# Minibinder design against a Magnetospirillum GAF domain-containing protein

Target, a GAF domain-containing protein from Magnetospirillum (possibly one domain of it): MTWLLEAALAQAQRLTGDVTLCRVSMAVYDSGTSMVAAFAQVGEPHDILDRYQWDLRDTPLLAAAARDGQARTIGDLRDYSDPDADYLGALRGAGYLSALTVPMVRGHQISGFVFFHARAAFFFTPDVVTRLTAFIADMPRFLMRELERDL

Starting binder, 69 residues: SEKEVEREIAKIIIFFSFFFPPSEETDERIRNIIIKRLERQGASRELVEKFIKKFMNMSLLEIARFLKQ

The two are predicted to dock like this:
């Protein structure tokens, strides 16, 4: 399982041309309870970030992404002053400087998020966002190809 | 161990269900992959199918919480 996630990170790094993109993580979202739960990560591990569960209503940025289905960026986490979100505080404490959040949309409902984290501010330019969101949309084909190669 | 088999199956199911649209074809492909990999590791077919059924009947949130213990 880990090798599939490592392959996905390596591909994302190739698509962006830069290893400062150093962490990809995934969380499920349950609209019935408003809960978000991280379930997988690749790249730099972080005990708290990798096991984090939270109420979406406590993270206004993620809540906004869930409402409109659009990717969101934080250009420089050092400028973000909202401490109410344990999630953003954990990112800043881990030394990440920028982030991209991609909502996973299924039939007009959000089912979760993919997170990209970088140690450089303003890493997620519009061109980078376009490439990474296209990669996420193609993920089923990418994963099946990688899995068939391994079998 | 039985616990390791259970957790590995849970990880595969949540990861593929997160990225793949639900369909009978996709579910069957995922099932076959799990069986092939875990049998190669020495797990019994019966044990593997038990855990596939367990996690295929859970929500993704329930599986995520299971993995956190």

The site was a largely hydrophobic patch of target strand residues, including M26, V28, F39, M104 and V114, bordered by helices carrying L5 and M139 to L147. The binder laid helix 1 and the following loop across it, with helices 2 and 4 at the edges. All structures here are models of the target–binder complex, and all binding outcomes are predictions drawn from them.

Each variant was made from the current lead, the best design up to that point. Edits always refer to the binder.

## Helix 1 and its flanking contacts

F20Y, L60I and A64G together were predicted to impair binding. The new tyrosine hydrogen-bonded to the backbone of target P140, but lacked the phenylalanine's contact with target L143 and its backbone bond to R106. I60 still met target V28, while G64 gave up alanine's faint contacts. Glycine may also have loosened helix 4, though no single edit could be blamed.

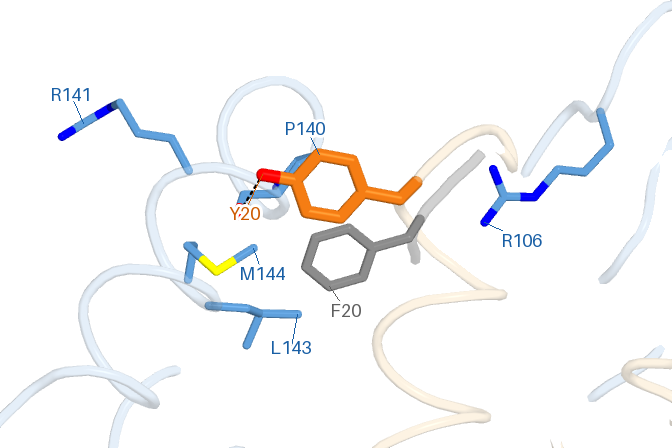
F20Y near target R106, P140, L143 and M144, with the old side chain gray, the new one orange and target residues blue. Only one of the repeated predictions is pictured each time, with dashes for its possible hydrogen bonds; the discussion ignores those that don't recur across predictions.

The variant with I14T, L60A and K68R was inferior by the score. T14 and A60 kept their target partners, F39 and V28, but offered less hydrophobic surface, a plausible cost. R68 stayed beside target R51 and Q53 and lost the lysine's bond to the A38 backbone.

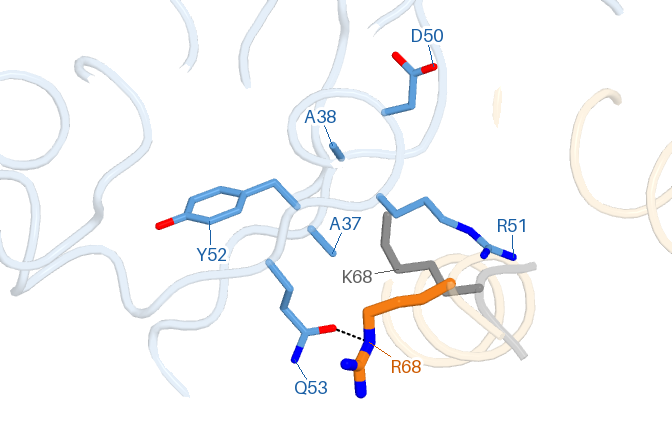
K68R beside target A38, R51 and Q53.

With F18E, K36E and R40M, predicted binding was about unchanged. F18 had filled a pocket among the target's strands. Glutamate retained target M26, V28 and F39 and hydrogen-bonded to S111, but lost M104 and G112 to V114. The other two positions had only grazed target L151. A charge in so hydrophobic a pocket would usually be costly, and the contacts did not explain this tolerance.

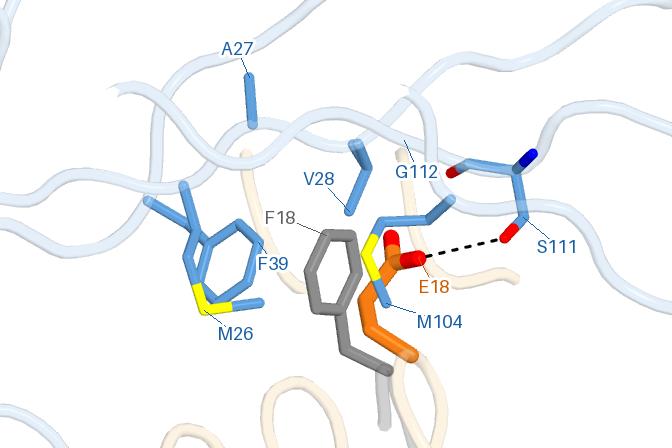
F18E among target M26, V28, F39 and S111.

Combining F19Y, I33V and K68R made little difference to the score. Y19 preserved the aromatic ring and most of its packing, exchanging target V114 for P140. V33 touched target E148 and L151 as well as L147. R68 again lost the bond to target A38, so that loss did not always bring a penalty.

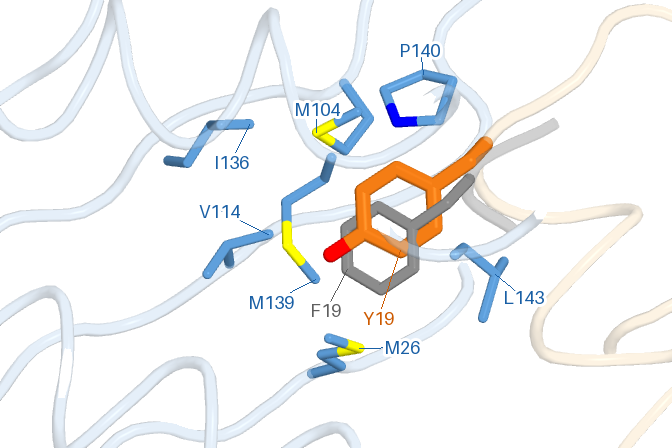
F19Y among target M26, M104, M139 and L143.

F15Q with P22Q also left the prediction about level. Q15 kept target M1 and L5 but no longer reached M26 or L143, and Q22 only brushed target R106, against which proline had rested. Neither original ring appeared essential.

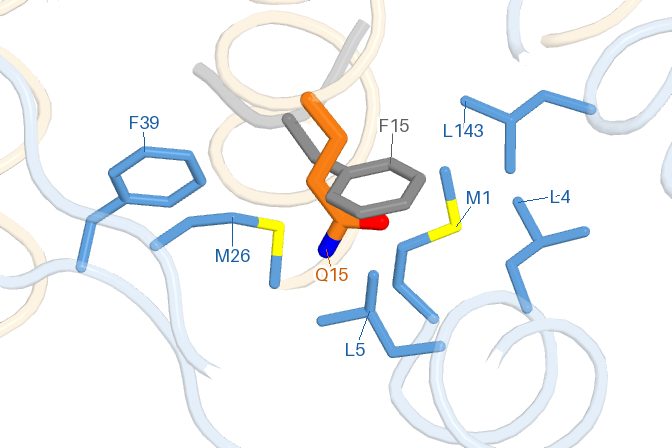
F15Q near target M1, L5, M26 and L143.

## Helix 4 and the strand edge

I14L and L61M were predicted neither to improve nor to impair binding. L14 met target F39 as isoleucine had. M61 spread from target D30 alone onto V28, Y29 and M35 to A37, yet the wider footprint brought no evident benefit.

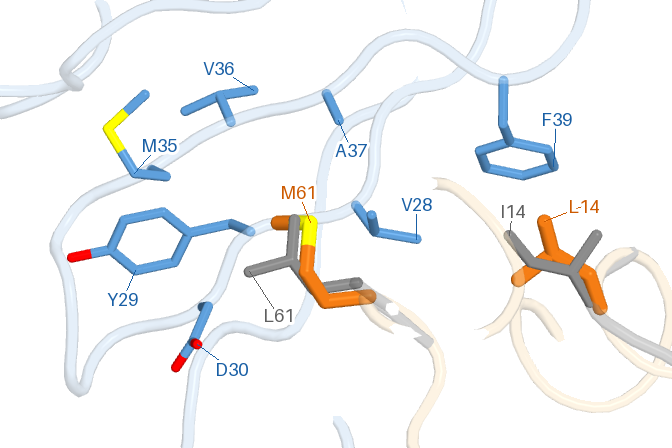
L61M and I14L beside target V28, D30, M35 and F39.

K68N alone gave stronger predicted binding and became the current lead. Asparagine kept the hydrogen bond to the backbone of target A38, left R51 and Q53, and lay against Y52. A short neutral amide may suit this spot because it can bond to the backbone without holding a positive charge near target R51.

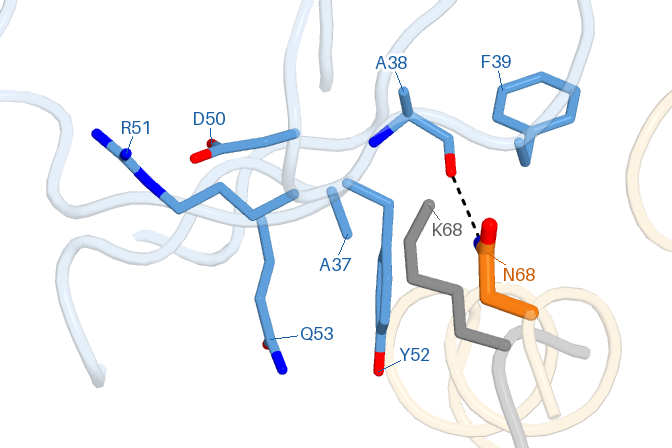
K68N beside target A38, R51, Y52 and Q53.

## The central patch and the target's terminal helices

Predicted binding was weaker with F19R and P22E. F19 had packed against target M26, M104, V114, M139 and L143. Arginine kept only M104 and added a bond to the I136 backbone, probably poor compensation for putting a charge among those side chains. E22 remained against target R106, and its share of the loss was unresolved.

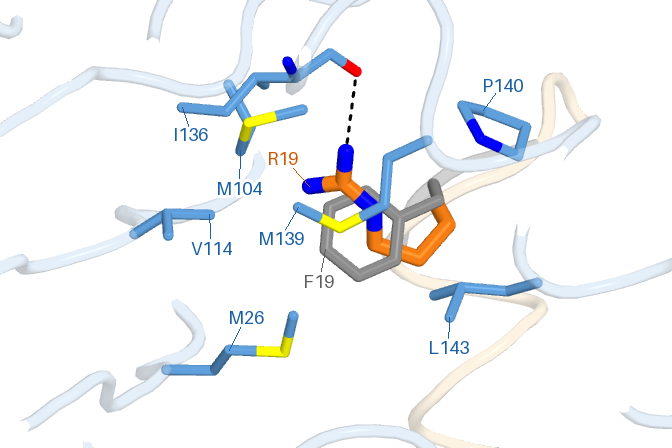
F19R among target M26, M104, I136 and M139.

R37K scored about the same as the current lead. Lysine preserved the salt bridge to target D150, and losing arginine's contact with target W3 had no apparent cost.

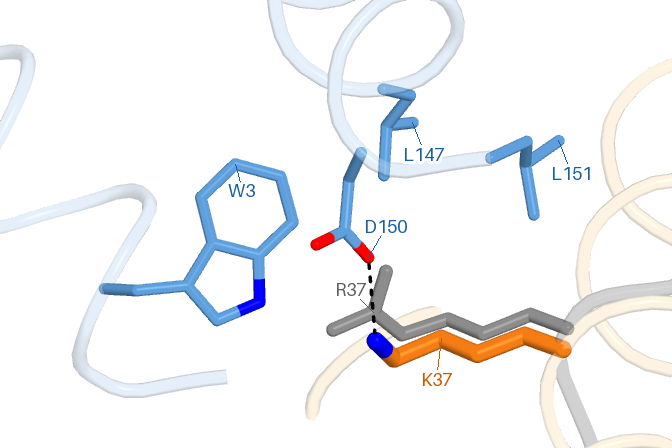
R37K near target W3 and D150.

For I14M with F15N, the prediction again hardly moved. M14 added target V28 to its F39 contact, while N15 kept only target M1, losing L5, M26 and L143. Position 15 had now accepted two polar replacements, although each came with another edit.

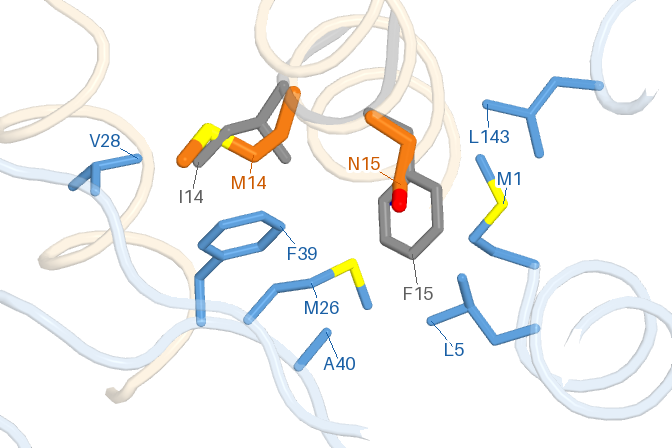
F15N and I14M near target M1, L5, V28 and F39.

R37N had no clear effect on predicted binding. The shorter, neutral side chain lost both target W3 and D150, and the salt bridge from binder R29 to target E148 disappeared too. These peripheral charge pairs seemed to contribute little.

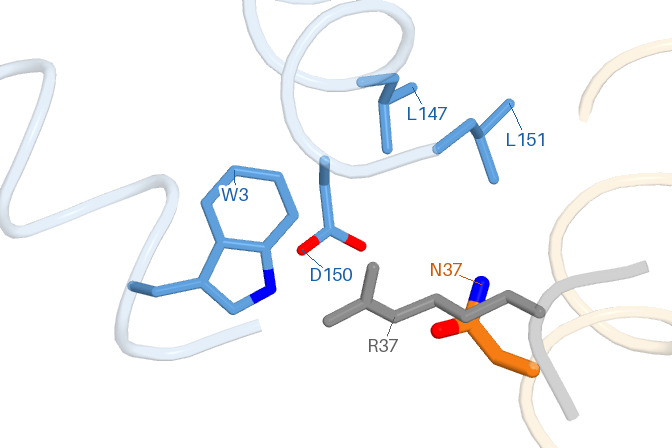
R37N near target W3, L147 and D150.

The pair K11Q and F20G was superior by the score, and both edits were carried forward. Q11 stayed against target M1 and added a hydrogen bond to its backbone. G20 gave up the ring's packing on target P140 and M144, but bonded through its backbone to R106. Meanwhile binder F16 gained target L143 and binder F19 gained P140. Removing the ring may have let these neighbors settle closer, although the two edits were never separated.

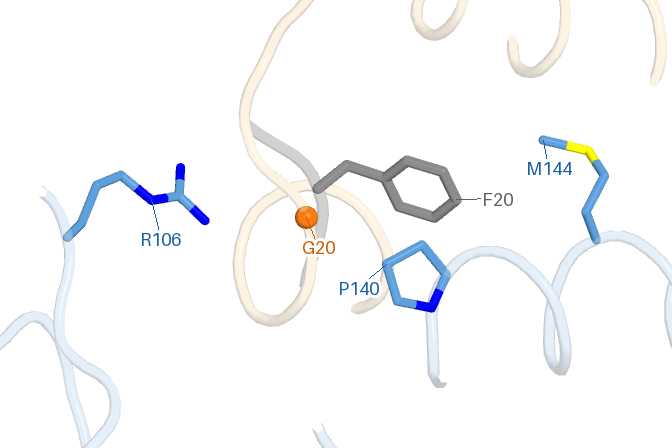
F20G near target R106, P140 and M144.

## The aromatic core and the loop after helix 1

Changing three phenylalanines at once, with F16M, F18Y and F19I, was predicted to impair binding. M16 lost target P140, and I19 lost target M26, V114 and I136. Y18 kept most of its pocket and hydrogen-bonded to the backbones of target A27 and F113. The new bonds may not have offset the thinner packing next door.

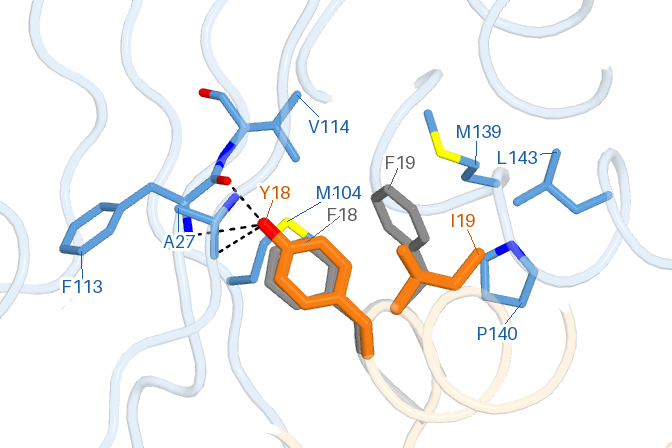
F18Y and F19I among target A27, M104, F113 and M139.

F15Y, F18N and P21F gave a variant that was inferior by the score. Y15 still packed broadly, and F21 reached target P140, where proline had made no lasting contact. N18, however, lost all of the phenylalanine's packing, leaving only a backbone bond to target S111. The vacated pocket was the likeliest cause, since the tolerated glutamate had still occupied part of it.

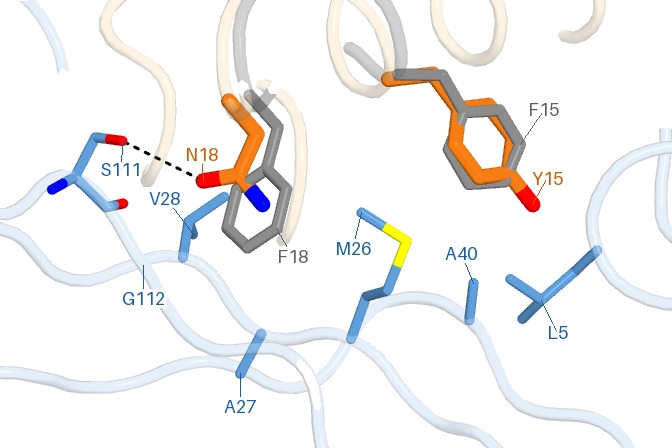
F18N and F15Y near target L5, M26, V28 and S111.

With F15L, P21N and R29K, predicted binding was stronger, and this variant became the current lead. L15 touched only target L5, where phenylalanine had met L4, M26, F39 and A40. Position 21 remained off the target. K29 lost the salt bridge to target E148 and only skimmed M144. The contacts did not account for the gain, and no edit could be credited alone.

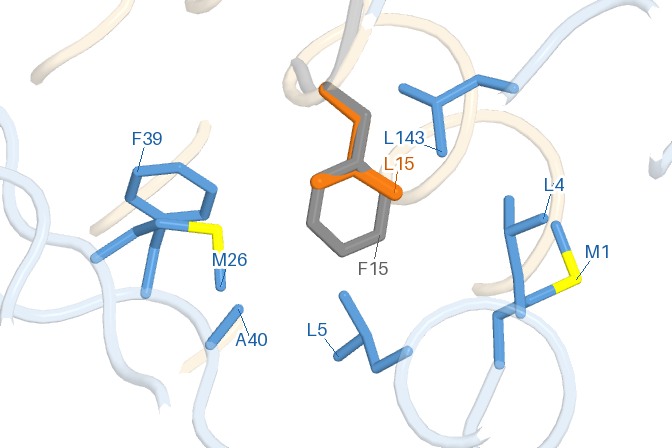
F15L near target L4, L5, M26 and F39.

F18W by itself weakened predicted binding. Tryptophan retained most of the pocket contacts, lost target A27 and added hydrogen bonds involving R106 and S111. Elsewhere, binder F16 lost target P140, and binder R37 and R40 lost their bonds to target D150 and L151. The larger ring may have shifted the binder away from its best seating.

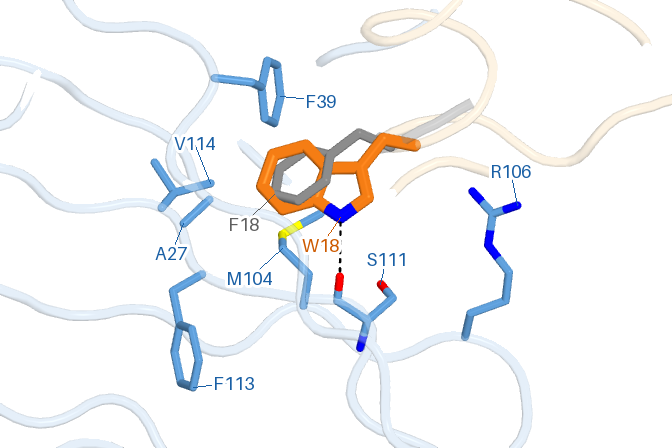
F18W among target F39, M104, R106 and S111.

N21H with P22E was inferior by the score. H21, like asparagine, made no persistent target contact, while E22 added a salt bridge to target R106. Both variants containing P22E had thus fared worse, whereas the one with P22Q had not. Glutamate may suit this loop poorly, but it was never tested alone and the contacts did not show why.

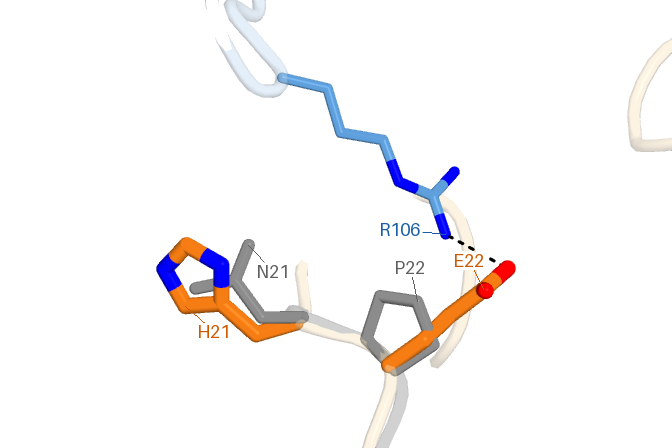
P22E and N21H near target R106.

## Helix 2

K29L left predicted binding essentially unchanged. Leucine, like lysine, only grazed target M144, so its hydrophobic side chain apparently found little to bury against. Lysine was retained.

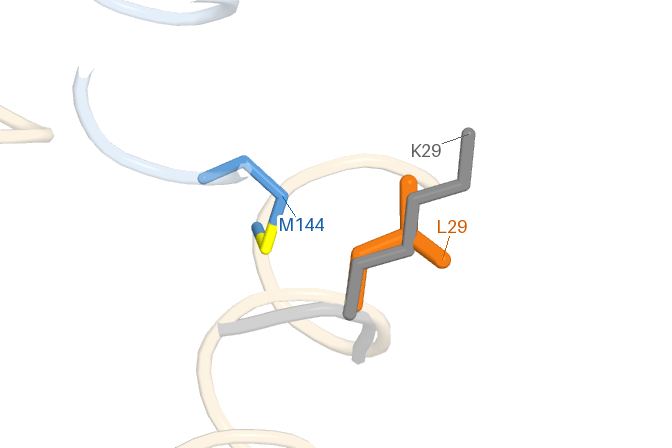
K29L near target M144.

## The final design and the target's preferences

The best design carried K11Q, F15L, F20G, P21N, R29K and K68N. It was far superior to the start by the score, and its interface was predicted with confidence.

Final binder: SEKEVEREIAQIIILFSFFGNPSEETDEKIRNIIIKRLERQGASRELVEKFIKKFMNMSLLEIARFLNQ

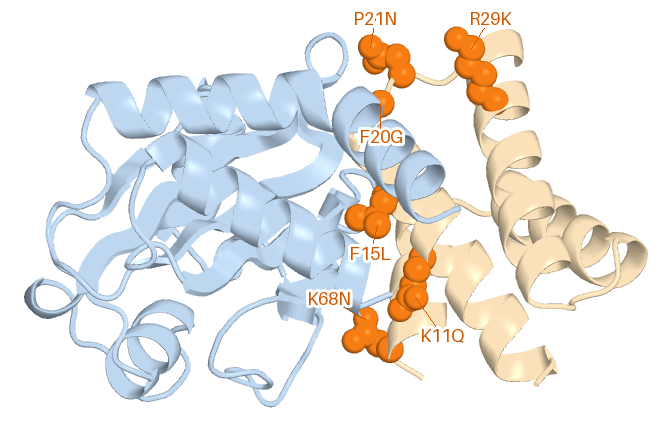
The final complex, with the target pale blue, the binder pale orange and side chains that differ from the start as orange spheres.

The predictions favored a hydrophobic core built on binder F16, F18 and F19. F16 covered the target helix from P140 to L147, F18 filled the strand pocket around M26, V28, F39 and V114, and F19 bridged those strands to I136, M139 and P140. Phenylalanine was the safest choice at all three. Tryptophan at 18 was disfavored on its own, as were combinations containing Y18, N18, I19 or R19, while variants with Y19 and, unexpectedly, E18 held level.

Around that core, the best models had hydrophobic residues at binder 14 and 60, leucine at 15, and glycine at 20, with the backbones of 17 and 20 bonding to target R106. Neutral amides at 11 and 68 bonded to the backbones of target M1 and A38, and asparagine at 68 was the only gain traced to a single edit.

The predictions argued for caution with glutamate at binder 22 and with replacing L60, although both were tested only in combinations. Binder positions 29 and 37 were permissive, and the models gave little reason to pursue peripheral salt bridges or extra contacts for their own sake.